User: The target is a DUF2087 domain-containing protein from Pseudomonas.

Target sequence: MNAITQQITQEQRRLAAVNRWFALYDDVERRRDCPSSHHEELLRQADEMDRLGLIDWREWRDLRRLADRGLLKAVAGADYHPCSRLLR

Starting minibinder sequence: SEELIRKVEELRELGKKLRKELRENRDSEEVMFPILKHMWNEFMKLYDAISDWAEREGTEEADATIKMLITKALAIWAEVARLFNELKQALHQ

Every structure here is a computed model, and every binding outcome is a prediction drawn from those models rather than a measurement.

The first candidate changes binder Ile66 to Met, in helix 3. Should I worry that it might wreck binding?

Model: The starting design has no reliable pose, so Ile66 has no assignable partners. Yes, binding is predicted to worsen. The candidate cannot be placed reliably either, which leaves the cause open. The starting design remains the template, the best so far and the base for the next substitution.

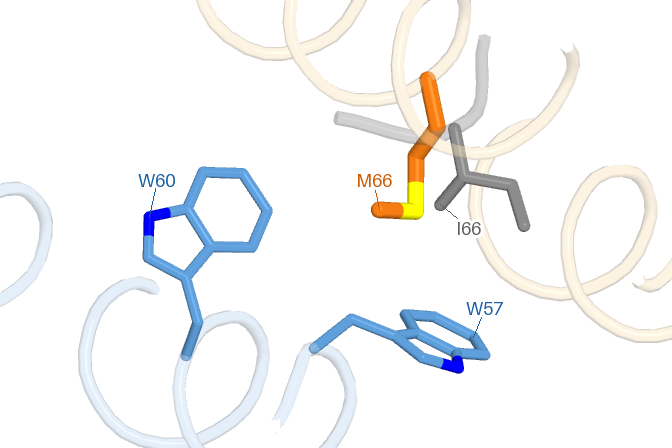
Binder Ile66 to Met, with the old side chain gray, the new one orange, and target Trp57 and Trp60 blue. Throughout, dashed lines are the polar contacts of just the one model drawn; the discussion ignores those that don't recur across predictions.

User: Is the Ser51 to Gln variant, in helix 2, a stronger binder?

Model: What Ser51 touches is unknown. No, the variant is predicted to be weaker, and its pose is too uncertain to say why.

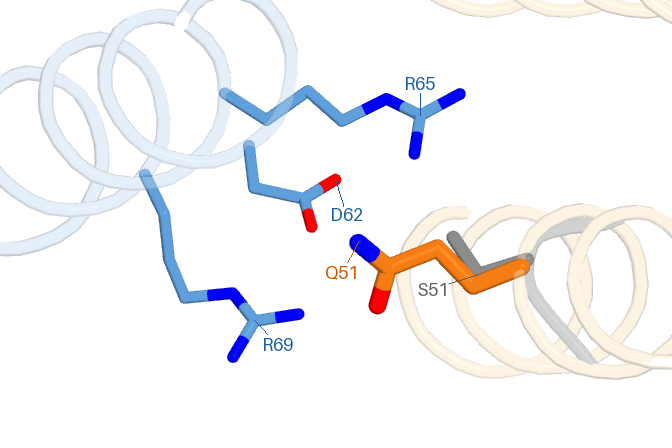
Ser51 to Gln near target Asp62, Arg65 and Arg69, with the old binder laid onto the new pose.

User: Characterise the binding outcome of Ala78 to Trp with Phe84 to Asp, both in helix 3.

Model: Neither original residue has dependable contacts. The prediction is impaired binding. One substitution adds bulk and the other trades a ring for a charge, but their effects cannot be separated.

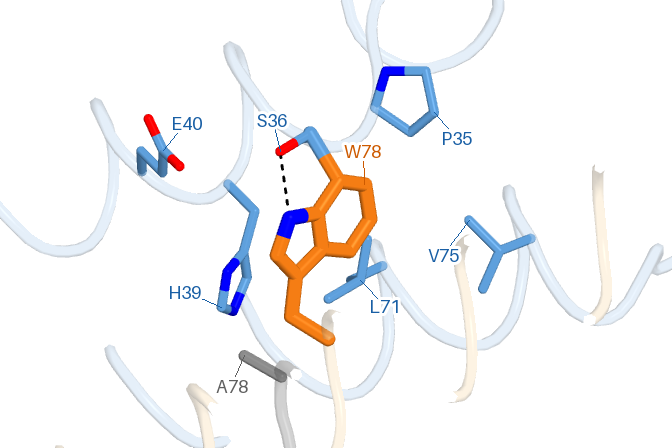
Ala78 to Trp with target Pro35, Ser36, His39, Glu40, Leu71 and Val75.

User: Rate Asp63 to Pro, in helix 3, where the old contacts are also uncertain.

Model: Most likely harmful, by the prediction. Proline lacks a backbone amide hydrogen and may disturb the helix, though no trustworthy pose supports that inference.

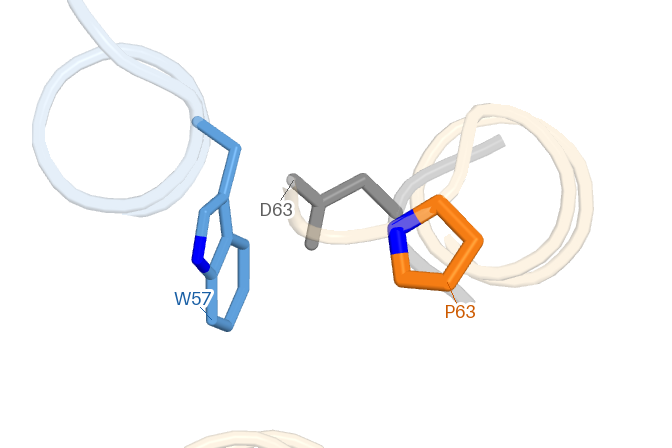
Asp63 to Pro beside target Trp57.

User: I'm worried about Ala49 to Glu, in helix 2. Should I be?

Model: Ala49 has no established partner. Yes, binding is expected to worsen. The placement stays unresolved, so contacts offer no explanation.

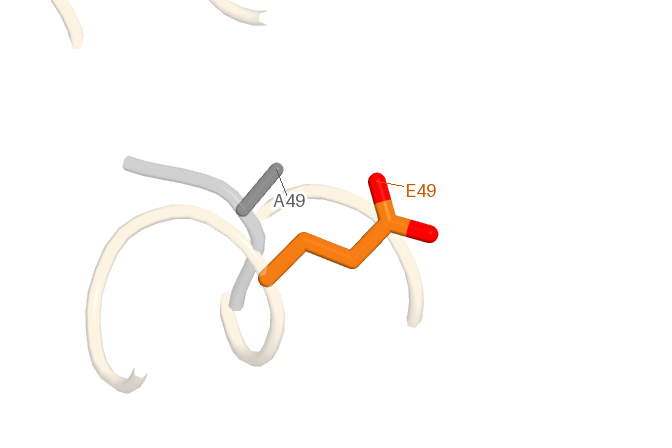
Ala49 to Glu, with no target residue close enough to draw.

User: Does Ile70 to Arg, in helix 3, make a stronger binder?

Model: The neighbours of Ile70 are uncertain in this template. No, the candidate is modelled as weaker. A hydrophobic side chain becomes charged, but there is no credible pose to show what it meets.

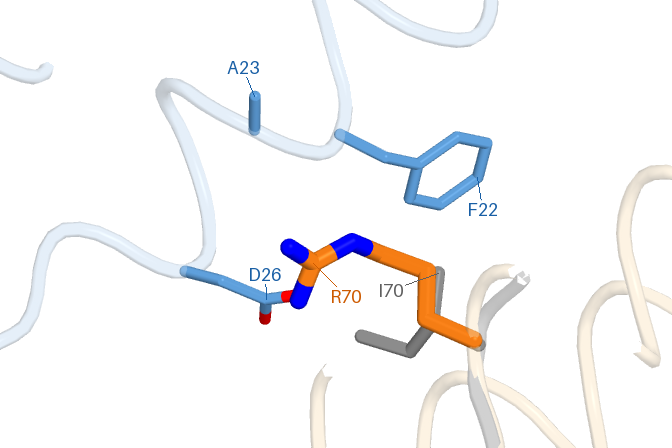
Ile70 to Arg near target Phe22, Ala23 and Asp26, with the old binder laid onto the new pose.

User: What is the outcome of Leu36 to Ala, in helix 2?

Model: Leu36 cannot be located against the target with confidence. Predicted binding is impaired. Shortening it may remove useful hydrophobic surface, although this pose is also doubtful. The template is still the starting design.

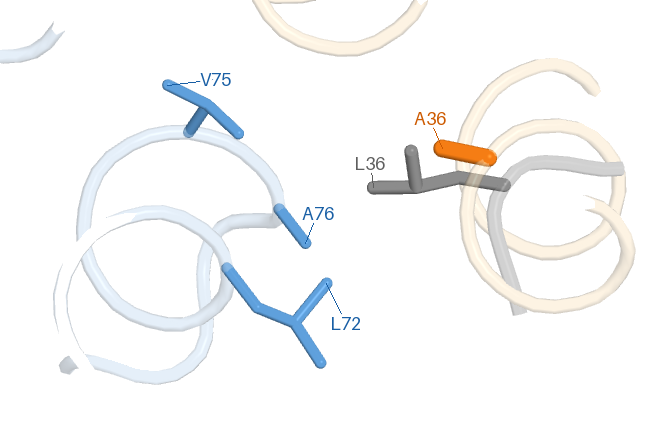
Leu36 to Ala with target Leu72, Val75 and Ala76.

User: Rate Tyr47 to Phe in helix 2, combined with Asp63 to Phe in helix 3.

Model: Neither old residue has assignable contacts. The pair is predicted to be beneficial, and the binder now takes a credible pose. Phe47 lies against target Arg61 and Arg65, and Phe63 against target Trp57. Nonpolar rings plausibly suit the arginines' hydrocarbon stems and the tryptophan's indole, but neither substitution can take the credit alone. Both enter the template.

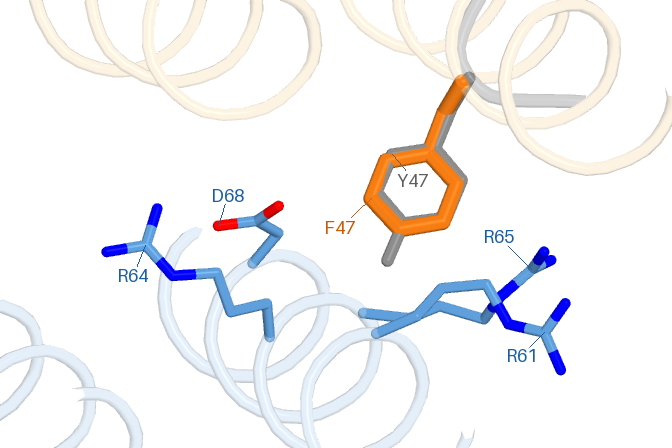
Tyr47 to Phe with target Arg61, Arg64, Arg65 and Asp68.

User: In this template, Ile66 in helix 3 rests against target Trp57. Might Ile66 to Ala wreck binding?

Model: No, it is predicted to enhance binding greatly. Ala66 still touches target Trp57, binder Lys67 and Ile70 now reach that ring too, and binder Glu55 switches from simple contact to a hydrogen bond with it. A smaller side chain probably lets the tryptophan settle among these neighbours, which fits the poorer result for bulky methionine earlier. Ala66 is carried forward.

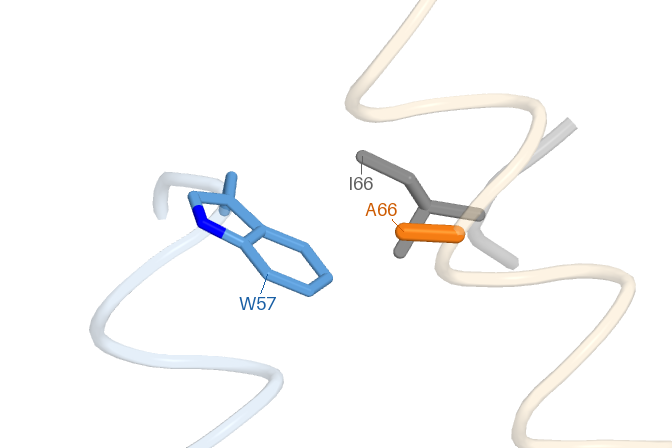
Ile66 to Ala beside target Trp57.

User: Leu36 in helix 2 contacts target Leu72. Is the Leu36 to Arg variant stronger?

Model: No, it is predicted to be far weaker. Arg36 forms a salt bridge with target Asp79, touches target Val75 and Ala76, and hydrogen-bonds to the Val75 backbone, while binder Trp77 gains target Leu71. However, position 36 loses target Leu72, and binder Met44, Ala81 and Phe84 lose target Arg65, Leu71 and Val75 respectively. The new polar bonds apparently cannot repay the lost packing. Together with the alanine result, this suggests a need for hydrophobic bulk, and the template keeps Leu36.

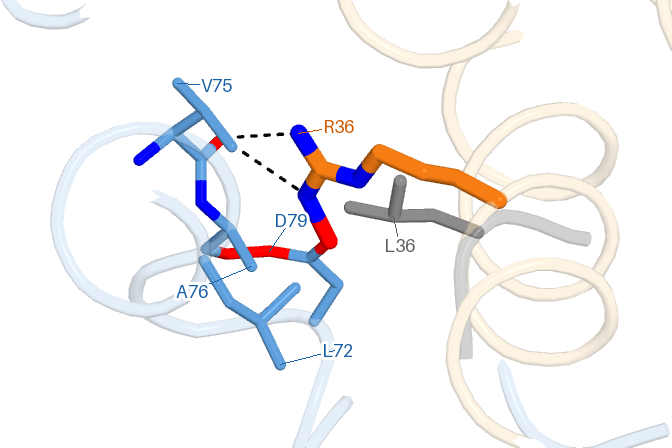
Leu36 to Arg with target Leu72, Val75, Ala76 and Asp79.

User: Leu74 in helix 3 sits against target His39, Leu43 and Asp68. Characterise Leu74 to Ser.

Model: Greatly improved binding, in the prediction. Ser74 gives up the leucine's packing and hydrogen-bonds to target Asp68. Binder Trp77 also gains a hydrogen bond to the backbone of that aspartate, and settles against it and target Leu71. A small hydroxyl is probably a better neighbour for the carboxylate than leucine, and may leave room for the tryptophan to approach. Ser74 joins the template.

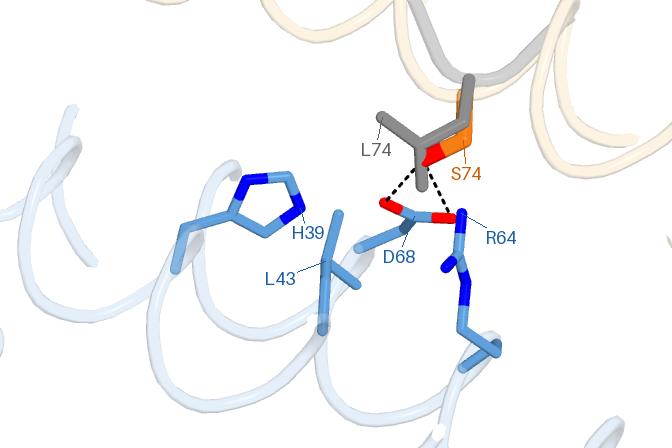
Leu74 to Ser with target His39, Leu43, Arg64 and Asp68.

User: Rate Phe43 to Asp with Arg82 to Lys. Phe43, in helix 2, leans on target Asp68, and Arg82, in helix 3, forms a salt bridge with target Glu40.

Model: Most likely neutral, as modelled. Asp43 puts a negative charge near target Asp68, Lys82 loses the bridge and only grazes target Ser36, and binder Met44 leaves target Arg65. Meanwhile binder Phe84 gains target Ala76 and binder Lys88 gains target Tyr80, which may compensate. The template is unchanged.

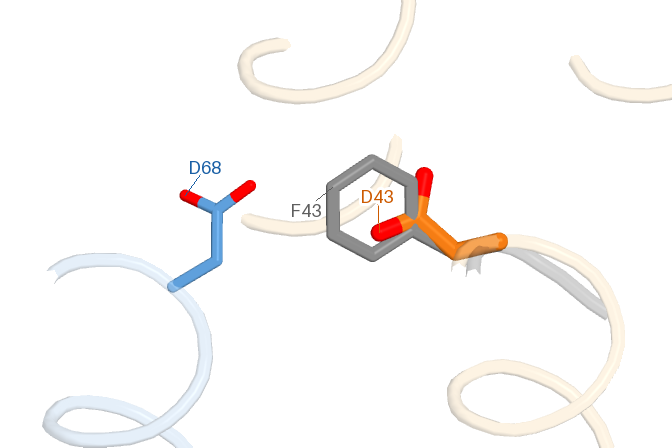
Phe43 to Asp beside target Asp68.

User: Phe47 in helix 2 covers target Arg61 and Arg65, and Phe63 in helix 3 meets target Trp57. Should I worry about Phe47 to Gly with Phe63 to Leu?

Model: No, predicted binding seems about the same. Gly47 hardly reaches target Arg65, binder Met44 loses that arginine, and binder Lys67 stops packing against target Asp50. Leu63 keeps the contact with target Trp57. This suggests that the ring at 47 is dispensable here and that an aliphatic side chain can serve at 63. Neither substitution is kept.

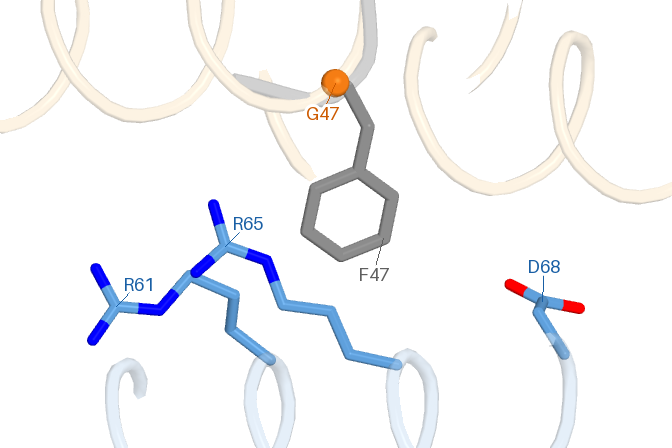
Phe47 to Gly with target Arg61, Arg65 and Asp68.

User: Is a candidate with Leu36 to Phe and Lys67 to Arg stronger? Leu36 touches target Leu72. Lys67, in helix 3, lies along target Asp50, Trp57 and Trp60 and forms a salt bridge with the aspartate.

Model: No, it is expected to bind about as well. Phe36 keeps target Leu72 and adds target Val75, while Arg67 reproduces the lysine's contacts, salt bridge included. Each preserves the chemistry of its position, which probably explains the tolerance. The template stays.

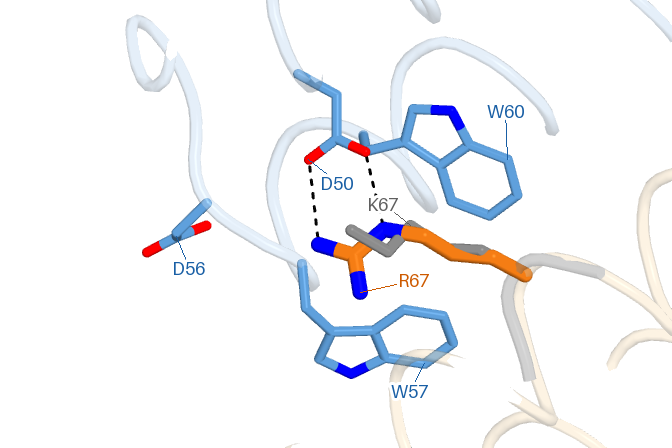
Lys67 to Arg with target Asp50, Asp56, Trp57 and Trp60.

User: Characterise Phe47 to Asn, which replaces the ring lying on target Arg61 and Arg65.

Model: Essentially unchanged predicted binding. Asn47 hydrogen-bonds to target Arg65, while binder Met44 loses its contact with that residue. A polar bond may stand in for packing, though the glycine candidate suggests that this position simply asks for little. Phe47 remains.

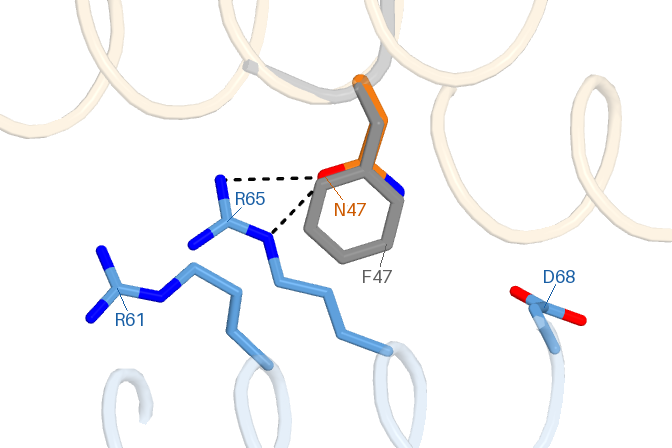
Phe47 to Asn with target Arg61, Arg65 and Asp68.

User: Rate Phe43 to Tyr with Ile70 to Leu. Phe43 contacts target Asp68, and Ile70 contacts target Trp57 and Trp60.

Model: Probably neutral, according to the prediction. Tyr43 stays against target Asp68 and adds a hydrogen bond to it, and Leu70 keeps both tryptophans. Binder Met44 loses target Arg65 and binder Trp77 loses target Leu71, perhaps cancelling any gain. Neither substitution is adopted.

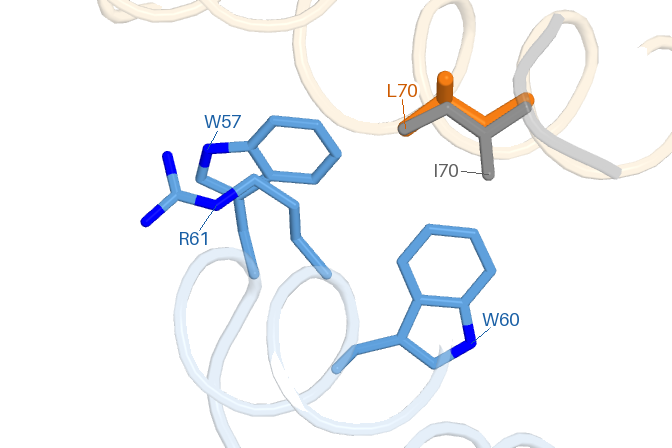
Ile70 to Leu with target Trp57, Trp60 and Arg61.

User: Since Phe63 rests on target Trp57, could Phe63 to Tyr spoil binding?

Model: No, it seems to leave modelled binding alone. Tyr63 rests on the same tryptophan, so the ring presumably does the work and the hydroxyl adds little. The template keeps Phe63.

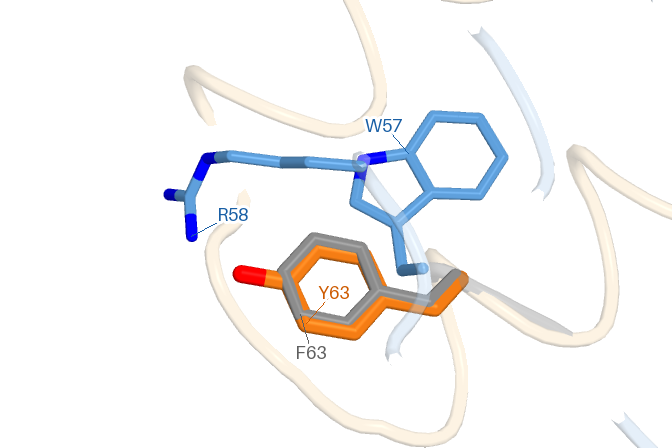
Phe63 to Tyr with target Trp57 and Arg58.

User: Lys88, late in helix 3, hydrogen-bonds to the backbone of target Val75. Is Lys88 to Ala a stronger binder?

Model: No, its computed binding is about equal. Ala88 loses the bond and just brushes target Tyr80. A bond at the edge of an interface competes with water, so it may be worth little. Lys88 stays.

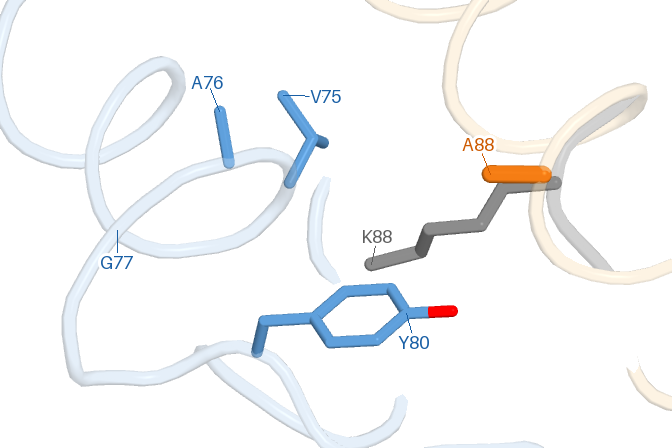
Lys88 to Ala with target Val75, Ala76, Gly77 and Tyr80.

User: Characterise Arg82 to Lys on its own, given the arginine's salt bridge with target Glu40.

Model: Binding is predicted to be about unchanged. Lys82 loses the bridge and makes only glancing contact with target Ser36. With the substitution isolated, the bridge appears to contribute little. The template keeps Arg82.

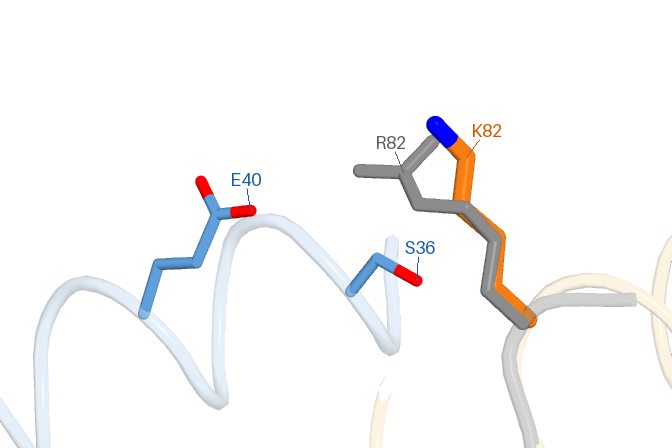
Arg82 to Lys with target Ser36 and Glu40.

User: Which candidate ranks best overall?

Model: The one carrying Tyr47 to Phe, Asp63 to Phe, Ile66 to Ala and Leu74 to Ser. It is predicted to bind far better than the start, with a confidently modelled interface.

Its sequence is: SEELIRKVEELRELGKKLRKELRENRDSEEVMFPILKHMWNEFMKLFDAISDWAEREGTEEAFATAKMLITKASAIWAEVARLFNELKQALHQ

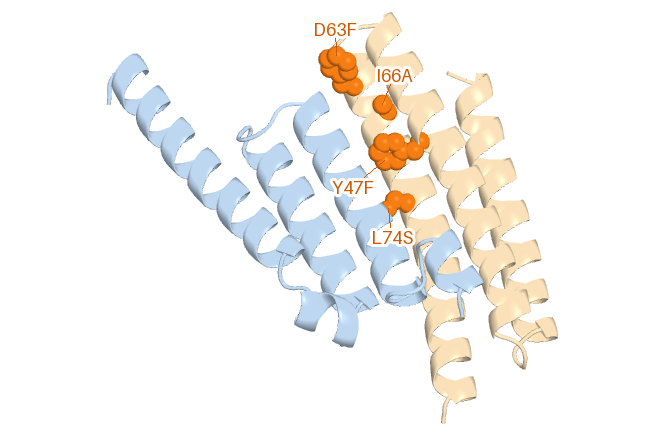
The whole final complex, with the target pale blue, the binder pale orange, and side chains that differ from the start as orange spheres.

User: What does this target want from a binder?

Model: The predictions favor a close fit of helices 2 and 3 around target Trp57 and Asp68. The largest predicted gains come from smaller binder side chains: alanine at 66 beside the tryptophan, and serine at 74 bonding to the aspartate.

Around target Trp57, they favor Phe, Tyr or Leu at binder position 63, Ile or Leu at 70, and Lys or Arg at 67 to pair with target Asp50. Farther along, position 36 suits Leu or Phe against target Leu72.

In the best model, binder Trp40, Trp77, Ala81 and Phe84 cover the hydrophobic stretch of target Leu71, Leu72 and Val75. Binder Asp48 and Glu55 pair with target arginines, and binder Ser51 hydrogen-bonds to target Arg61, though none of these is varied on that template. Binder positions 43, 47, 82 and 88 tolerate the substitutions tried there.

The predictions argue against bulk at 66, leucine at 74, and arginine at 36, even when it adds a salt bridge. Less securely, because the poses are uncertain, they also disfavor alanine at 36, glutamate at 49, glutamine at 51, proline at 63, arginine at 70, and tryptophan at 78 combined with aspartate at 84.